# Reading the interface between a minibinder and a HAD family hydrolase

A loop tyrosine, with a phenylalanine right beside it, is the landmark of this site on a HAD family hydrolase from Chloroflexota. The binder was a 64-residue miniprotein.

Target sequence: MRLKIFFDVDYTILAVDNSLRPGTRDTFEKLISDGHDVYIWSGVGLRNAEIRHHDLQDLVSGVYRKPIQNYVAGLLEFDVPHWPDFVIDDYPEIVETFGGVVCQPYYFRSASDDEMERIYGIISEFAETGESAQVGYRAATNGRPPTQE

Starting binder: QKLYSEEVVEKVIFAAVEIIRRGKRAREGEFEELVEILREQASEERRRKIVEKYPELREYLYGN

Predicted starting complex, target first:
């Protein structure tokens, strides 16, 4: 299954000091190699500068503003042109809306943090089977609008 | 002794408040470290303003 995957920024891929969570680049590369599209969004605004600072711009298919409430309607409000098939966020409500993983928040730089590797495993399992039994996985409350295969 | 920018301090405030108000997960010691950054980086005036906005932080910024 080919997914449009949306990653939050703060406490998902960046710590409070803007350091990059271990394994983020590797995970984005593997997701792209698996045929997925990777997107970044943030309630703070467009995070292009942070993506460029970490040299991730060639791995990211788009950068958008994330709705912080009314998530489905917010896609239109913020001109997000893609349905989020899978969301990675430390905040559960948006994950429960679209489906994805509620990740362990990344507050402080930690070389031993392995959450991105765990997230990759969950995405891979979902892409193959349509579900996951792993901690943090949430099925979508609001599925992608029906489309013809 | 790290000195953090105002932007980072604001991210630290937000993270701490989200843990208290919404029960966001934090690993052992992480909440305490967030609070310690605020104690170290925030002037007395800044602490008062933080507590005015976020009363639940009062015991952590002034309670020891």
């Amino acid at each position: 299954m080919r997914l449009k995957i949306f990653f939050d920024v703060d406490y998902t891929i960046l710590a409070v000091d803007n350091s990059l969570r271990p394994g983020t680049r590797d995970t984005f590369e593997k997701l792209i190699s698996d045929g997925h599209d990777v997107y970044i969004w943030s309630g703070v605004g467009l995070r292009n500068a942070e993506i460029r600072h970490h040299d991730l711009q060639d791995l990211v298919s788009g950068v958008y503003r994330k709705p912080i409430q009314n998530y489905v309607a917010g896609l239109l409000e913020f001109d997000v042109p893609h349905w989020p098939d899978f969301v990675i966020d430390d905040y559960p409500e948006i994950v429960e809306t679209f489906g994805g993983v509620v990740c362990q928040p990344y507050y402080f730089r930690s070389a031993s943090d392995d959450e991105m590797e765990r997230i990759y495993g969950i995405i891979s399992e979902f892409a193959e089977t349509g579900e996951s039994a792993q901690v943090g996985y949430r099925a979508a409350t609001n599925g992608r609008p029906p489309t013809q295969e | 002794q790290k000195l953090y920018s105002e932007e980072v301090v604001e991210k630290v405030i937000f993270a701490a408040v989200e843990i208290i108000r919404r029960g966001k997960r934090a690993r052992e010691g992480e909440f305490e470290e967030l609070v310690e950054i605020l104690r170290e980086q925030a002037s007395e005036e800044r602490r008062r303003k933080i507590v005015e906005k976020y009363p639940e932080l009062r015991e952590y910024l002034y309670g020891n």

Every structure and binding outcome here was computed by a prediction model, and none was measured. Each candidate was built on the running best and compared with it.

## 1. p.Val9Leu/p.Leu34Met

The binder's Val9, in helix 1, had no steady contact, while Leu34, in helix 2, rested against the target's Phe108. Against the running best, the pair likely won on binding, and both changes were kept.

Leu9 still made no steady contact, but Met34 reached the target's Tyr107 as well as Phe108. A flexible methionine may suit those rings, though neither change was tested alone.

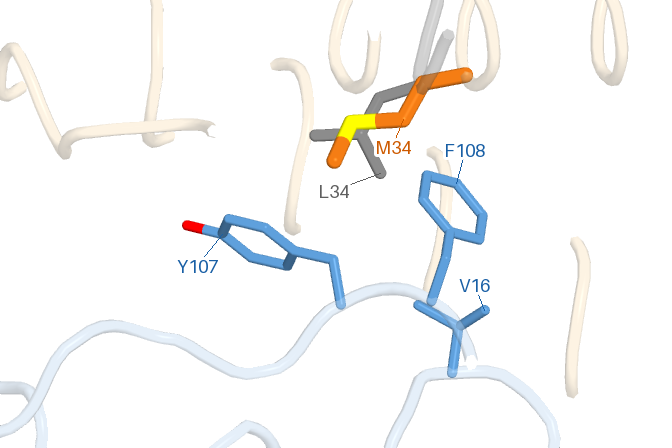
p.Leu34Met beside the target's Val16, Tyr107 and Phe108, with the old side chain gray, the new one orange and target residues blue. Throughout, dashed lines are the polar contacts of just the one model drawn; the text goes by what most predictions agree on, which may be fewer bonds.

## 2. p.Glu18Val

In helix 1, the binder's Glu18 lay against the target's Tyr91 and hydrogen-bonded to it. The resulting candidate was predicted to be a looser binder than the running best.

It could not be placed reliably on the target. Valine cannot make that hydrogen bond and is a poorer helix former, and either might have mattered here.

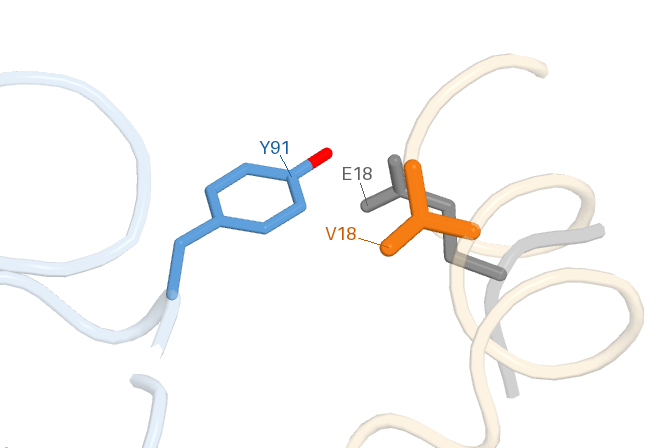
p.Glu18Val near the target's Tyr91.

## 3. p.Ala15Ile

The binder's Ala15, in helix 1, nestled against the target's Tyr11 and Tyr107. With isoleucine there, the binder was predicted to bind far more tightly, and the change was carried forward.

Ile15 touched the same tyrosines, probably filling space that alanine left empty. The binder's Lys11 traded its bonds to the target's Asp10 and Tyr11 for one to the Val16 backbone. Binder Lys24 gained the target's Tyr91 and Tyr107, while binder Ile19 lost Tyr107.

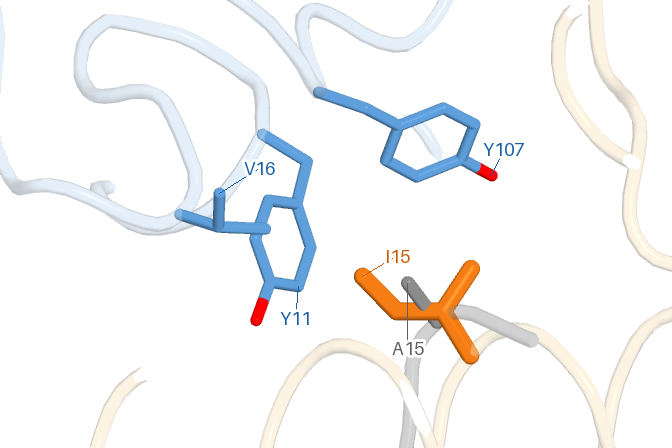
p.Ala15Ile among the target's Tyr11, Val16 and Tyr107.

## 4. p.Val8Thr/p.Glu33Arg

The binder's Val8 (helix 1) touched the target's Val16, and its Glu33 (helix 2) touched the target's Phe108. Carrying these changes, the binder formed a weaker predicted interaction than the running best.

Both new residues kept the same partners, so the contacts left the drop unexplained.

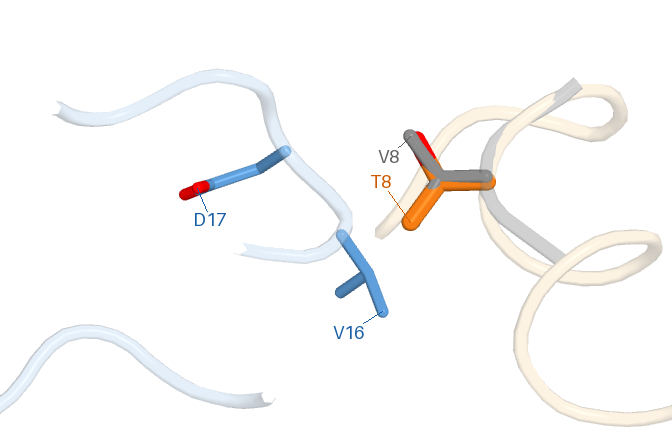
p.Val8Thr beside the target's Val16 and Asp17.

## 5. p.Val8Thr/p.Glu30Asp/p.Glu33Arg/p.Ile37Val

The previous pair returned with two more changes in helix 2, where the binder's Glu30 grazed the target's Tyr107 and Phe108, and Ile37 leaned on Phe108. Here was the deal: this candidate bound better in the model, and became the running best.

Thr8 touched the target's Val16 and Asp17, Asp30 settled against Tyr107, Arg33 stayed on Phe108, and Val37 only brushed it. The binder's Tyr4 gained the target's Asp17 and Phe108, and contact with target Pro105 passed from binder Arg25 to Arg27. Given candidate 4, shortening residue 30, 37 or both apparently tipped the balance, perhaps by letting the binder reseat.

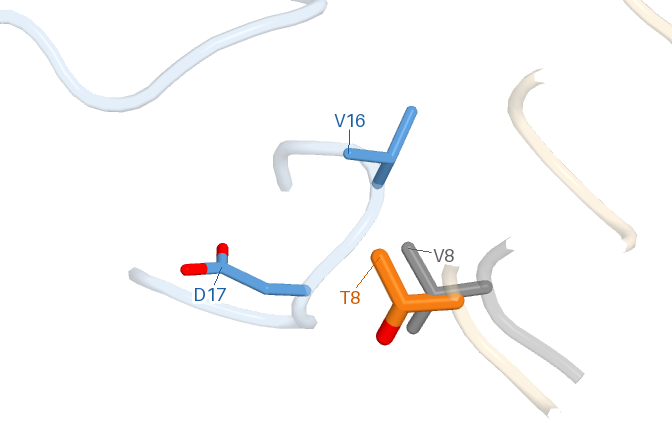
p.Val8Thr with the target's Val16 and Asp17.

## 6. p.Met34Phe

The binder's Met34 spanned the target's Tyr107 and Phe108. Against the running best, phenylalanine likely lost on binding.

Phe34 touched both rings, but the binder's Tyr4 lost the target's Phe108, and its Val12 lost the target's Val16. A rigid ring may have nudged its neighbours away.

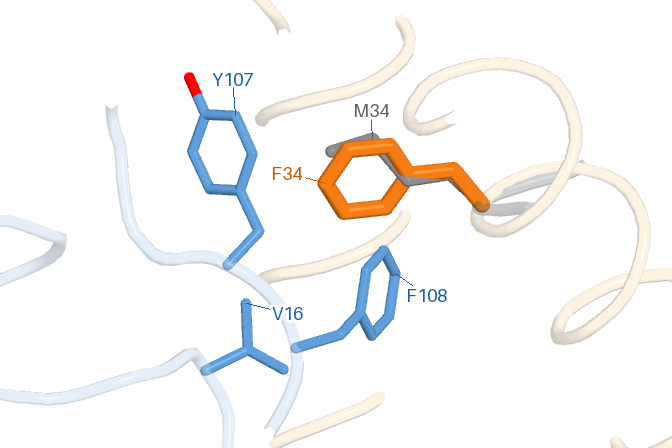
p.Met34Phe near the target's Val16, Tyr107 and Phe108.

## 7. p.Tyr4His/p.Glu18Gln/p.Ala26Gln/p.Arg33Asn

The binder's Tyr4, in the N-terminal loop, touched the target's Asp17 and Phe108, and Arg33 also touched Phe108. Glu18 now only grazed the target's Tyr91, and the loop residue Ala26 skimmed its Pro105 and Tyr107. This candidate was predicted to be a far looser binder.

No dependable pose emerged. Shrinking two partners of Phe108 might have contributed, but the four changes could not be separated.

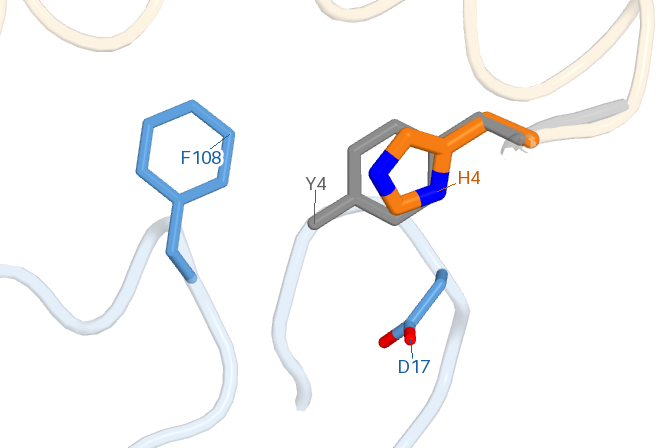
p.Tyr4His, laid onto the earlier design's pose, beside the target's Asp17 and Phe108.

## 8. p.Lys11Glu

The binder's Lys11 lay on the target's Val16 and hydrogen-bonded to its backbone and to Asn18. With glutamate there, the modelled binder bound more loosely.

Glu11 touched the target's Val16 and Tyr11 and hydrogen-bonded to the latter, but both original bonds vanished, as did the salt bridge from binder Lys24 to target Asp90. The site probably prefers a positive hydrogen-bond donor, which a carboxylate cannot mimic.

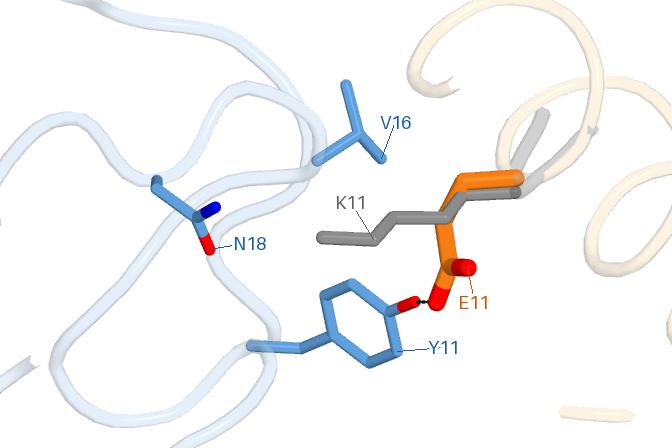
p.Lys11Glu among the target's Tyr11, Val16 and Asn18.

## 9. p.Lys2Glu/p.Glu18Lys

The binder's Lys2, in the N-terminal loop, formed a salt bridge with the target's Asp17 while sitting near the like-charged Arg109. Glu18 just reached the target's Tyr91. Carrying both reversals, the binder roughly matched the running best in predicted binding, and they were not kept.

Glu2 faced Asp17's negative charge, Lys18 had no steady partner, and binder Lys11 lost its bond to the target's Val16 backbone. These contacts seemed dispensable in this design, unless opposing effects cancelled.

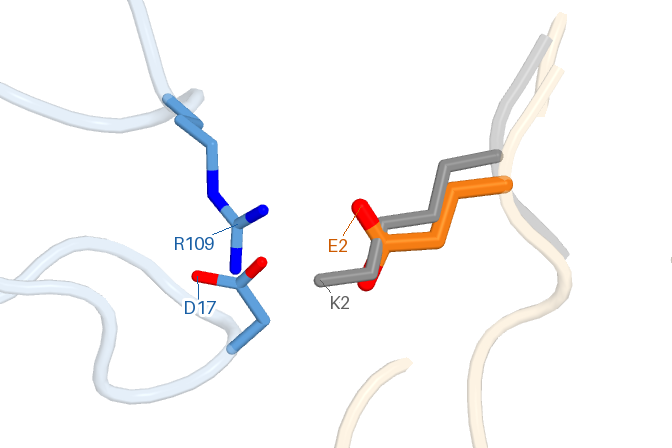
p.Lys2Glu near the target's Asp17 and Arg109.

## 10. p.Tyr4Ser/p.Glu18Val/p.Ala26Ser/p.Arg27His

The binder's Arg27, in the loop between helices 1 and 2, lay on the target's Gln104 and Pro105, near Arg21, and formed a salt bridge with Asp113. Binder Tyr4 touched the target's Asp17 and Phe108, while Glu18 and Ala26 made only glancing contact. This one was predicted to bind far worse.

Its placement was uncertain. Losing the tyrosine ring or the salt bridge could have hurt, and Val18 had already fared poorly alone.

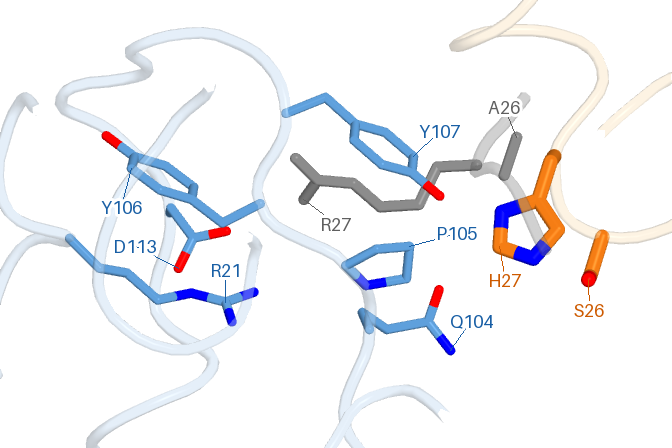
p.Arg27His and p.Ala26Ser near the target's Arg21, Gln104, Pro105, Tyr107 and Asp113.

## 11. p.Ala26Phe

The binder's Ala26 skimmed the target's Pro105 and Tyr107. Against the running best, phenylalanine likely tied on binding, so alanine stayed.

The ring touched those residues just as lightly, suggesting that there was no pocket for it to fill.

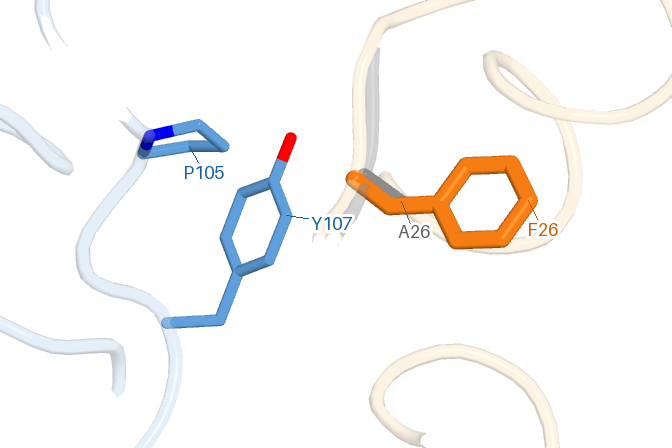
p.Ala26Phe beside the target's Pro105 and Tyr107.

## 12. p.Tyr4Thr/p.Val12Arg/p.Ile15Leu/p.Lys24Ala

The binder's Tyr4 touched the target's Asp17 and Phe108, Val12 (helix 1) touched Val16, and Ile15 touched Tyr11 and Tyr107. The binder's loop residue Lys24 formed a salt bridge with the target's Asp90, hydrogen-bonded to Tyr91 and lay on Tyr107. The candidate was computed to be a far looser binder.

It found no trustworthy pose. Putting charge into a hydrophobic contact and removing a salt bridge were both plausible causes, but no change could be singled out.

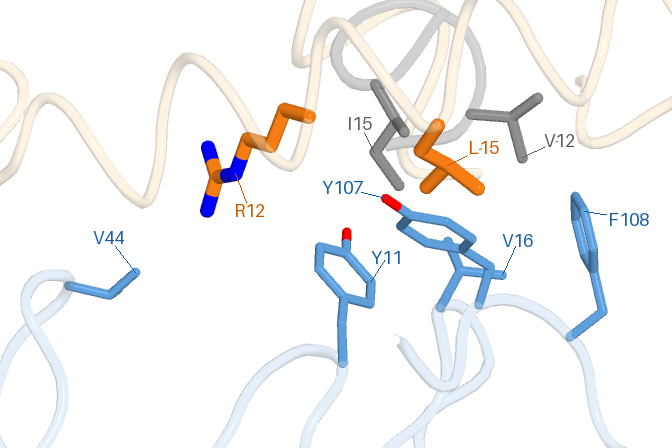
p.Ile15Leu and p.Val12Arg near the target's Tyr11, Val16, Val44, Tyr107 and Phe108.

## 13. p.Lys24Tyr/p.Arg25Glu

The binder's Lys24 engaged the target's Asp90, Tyr91 and Tyr107. Its loop neighbour Arg25 hydrogen-bonded to the backbone at target Asp90 and Cys103, lay on Pro92, and made a backbone hydrogen bond with Tyr107. With both replaced, the binder was expected to bind far more loosely.

Tyr24 only brushed Tyr91, Glu25 had no steady contact, and binder Arg27 left the target's Pro105. An aspartate and backbone carbonyls suit positive donors, which probably explained the loss.

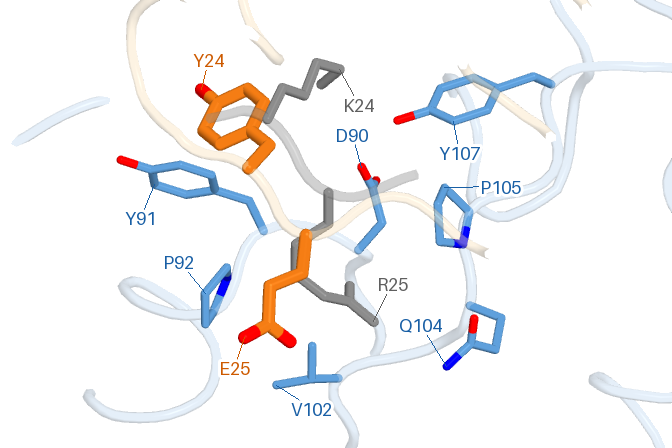
p.Arg25Glu and p.Lys24Tyr near the target's Asp90, Tyr91, Pro92 and Tyr107.

## 14. p.Glu18Met/p.Arg25Leu/p.Arg33Met/p.Met34Phe

The binder's Glu18 grazed the target's Tyr91, Arg25 bonded to the backbone at Asp90 and Cys103, Arg33 touched Phe108, and Met34 spanned Tyr107 and Phe108. Carrying these changes, the binder formed a far weaker predicted interaction.

Leu25 touched the target's Pro105 and kept the backbone bond with Tyr107, but lost the other hydrogen bonds. Met18 had no steady contact, Met33 and Phe34 kept their partners, and binder Val12 again left target Val16. Losing Arg25 may have compounded the cost already seen with Phe34.

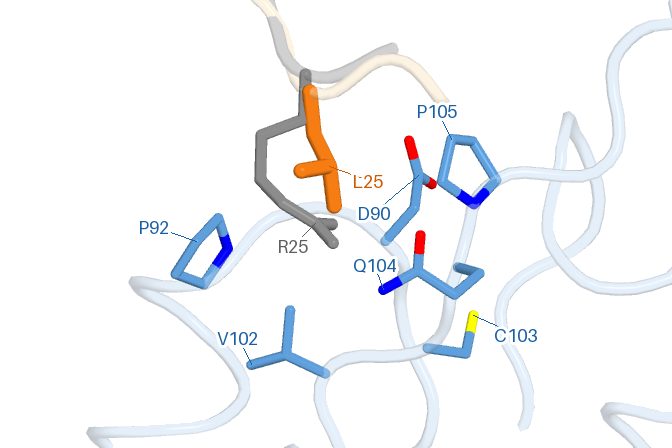
p.Arg25Leu near the target's Asp90, Pro92, Cys103 and Pro105.

## 15. p.Lys2Ile/p.Ile15Phe/p.Arg27Tyr/p.Arg33Gln

The binder's Lys2 and Arg27 formed salt bridges with the target's Asp17 and Asp113, respectively. Ile15 sat against the target's Tyr11 and Tyr107, and Arg33 against Phe108. The verdict from the model was far worse binding.

No convincing pose was found. Crowding at binder position 15 or losing the Asp113 bridge might have contributed, though neither was isolated.

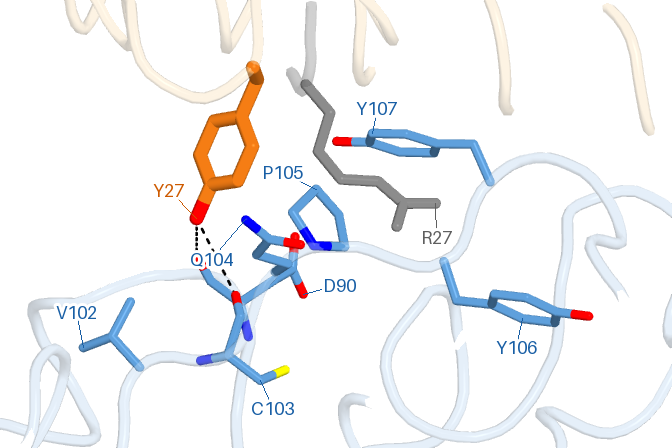
p.Arg27Tyr near the target's Gln104, Pro105, Tyr106 and Tyr107.

## 16. p.Ile15Met

The binder's Ile15 pressed against the target's Tyr11 and Tyr107. Against the running best, methionine likely lost on binding by a wide margin.

Met15 kept both partners. Binder Lys11 lost its bond to the target's Val16 backbone, while binder Lys24 added contacts with the target's Tyr91 and Tyr107. Those shifts hardly explained so large a drop, so isoleucine's compact, branched shape probably mattered.

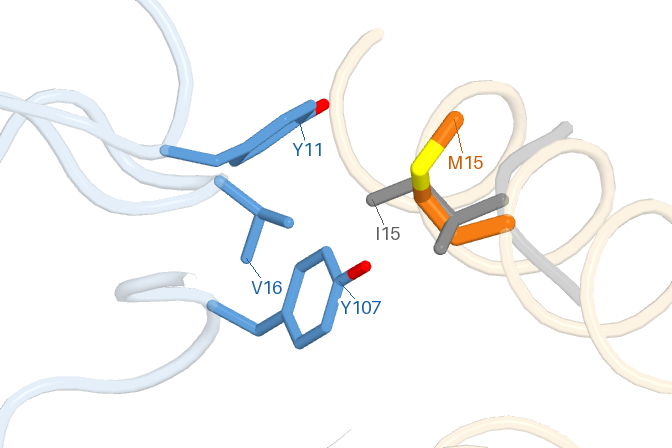
p.Ile15Met among the target's Tyr11, Val16 and Tyr107.

## 17. p.Lys11Arg/p.Arg33Gln

The binder's Lys11 bonded to the target's Val16 backbone and Asn18, and Arg33 rested on the target's Phe108. This candidate was predicted to be about as tight a binder as the running best, which stayed in place.

Arg11 preserved lysine's contacts, although it approached the target's like-charged Arg47, and Gln33 still touched Phe108. Each replacement apparently did its predecessor's job.

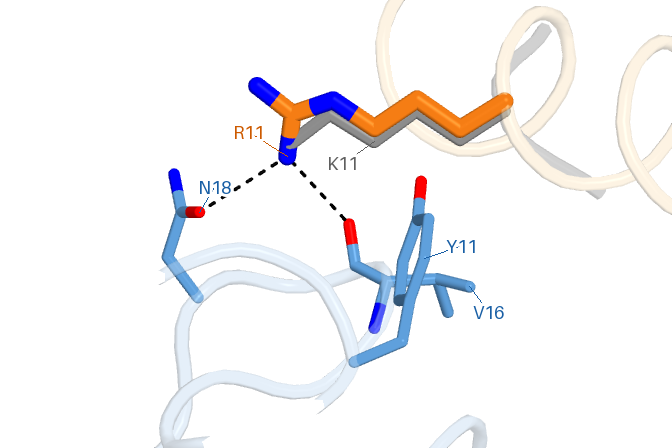
p.Lys11Arg among the target's Tyr11, Val16 and Asn18.

## The overall best, and what this target wants

Candidate 5 was the overall best, with a confidently modelled interface and far better predicted binding than the start. It carried p.Val8Thr/p.Val9Leu/p.Ala15Ile/p.Glu30Asp/p.Glu33Arg/p.Leu34Met/p.Ile37Val.

Final binder: QKLYSEETLEKVIFIAVEIIRRGKRAREGDFERMVEVLREQASEERRRKIVEKYPELREYLYGN

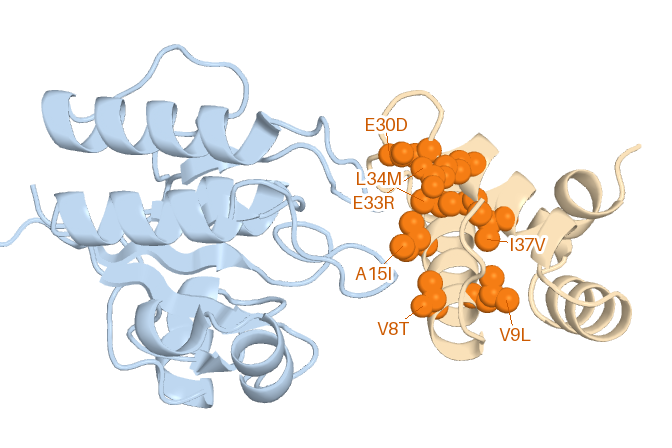
The whole final complex, with the target pale blue, the binder pale orange and side chains that differ from the start as orange spheres.

The predictions favored hydrophobic side chains of the right shape against the target's aromatic rings. The clearest case was isoleucine at binder position 15, against the target's Tyr11 and Tyr107, where it far outperformed alanine and methionine. At binder position 34, methionine suited the target's Tyr107 and Phe108 better than phenylalanine did.

They also favored positive donors around that core: lysine or arginine at binder position 11 for the target's Val16 backbone and Asn18, and binder Lys24 and Arg25 for the region around target Asp90. Keeping binder Tyr4, Val12 and Arg27 looked prudent, although, like Lys24 and Arg25, they were only replaced in combinations. Binder positions 2, 26 and 33 appeared more forgiving.

The predictions argued against acidic residues at binder positions 11 and 25, valine at 18, and stripping positive charge from the loop between helices 1 and 2.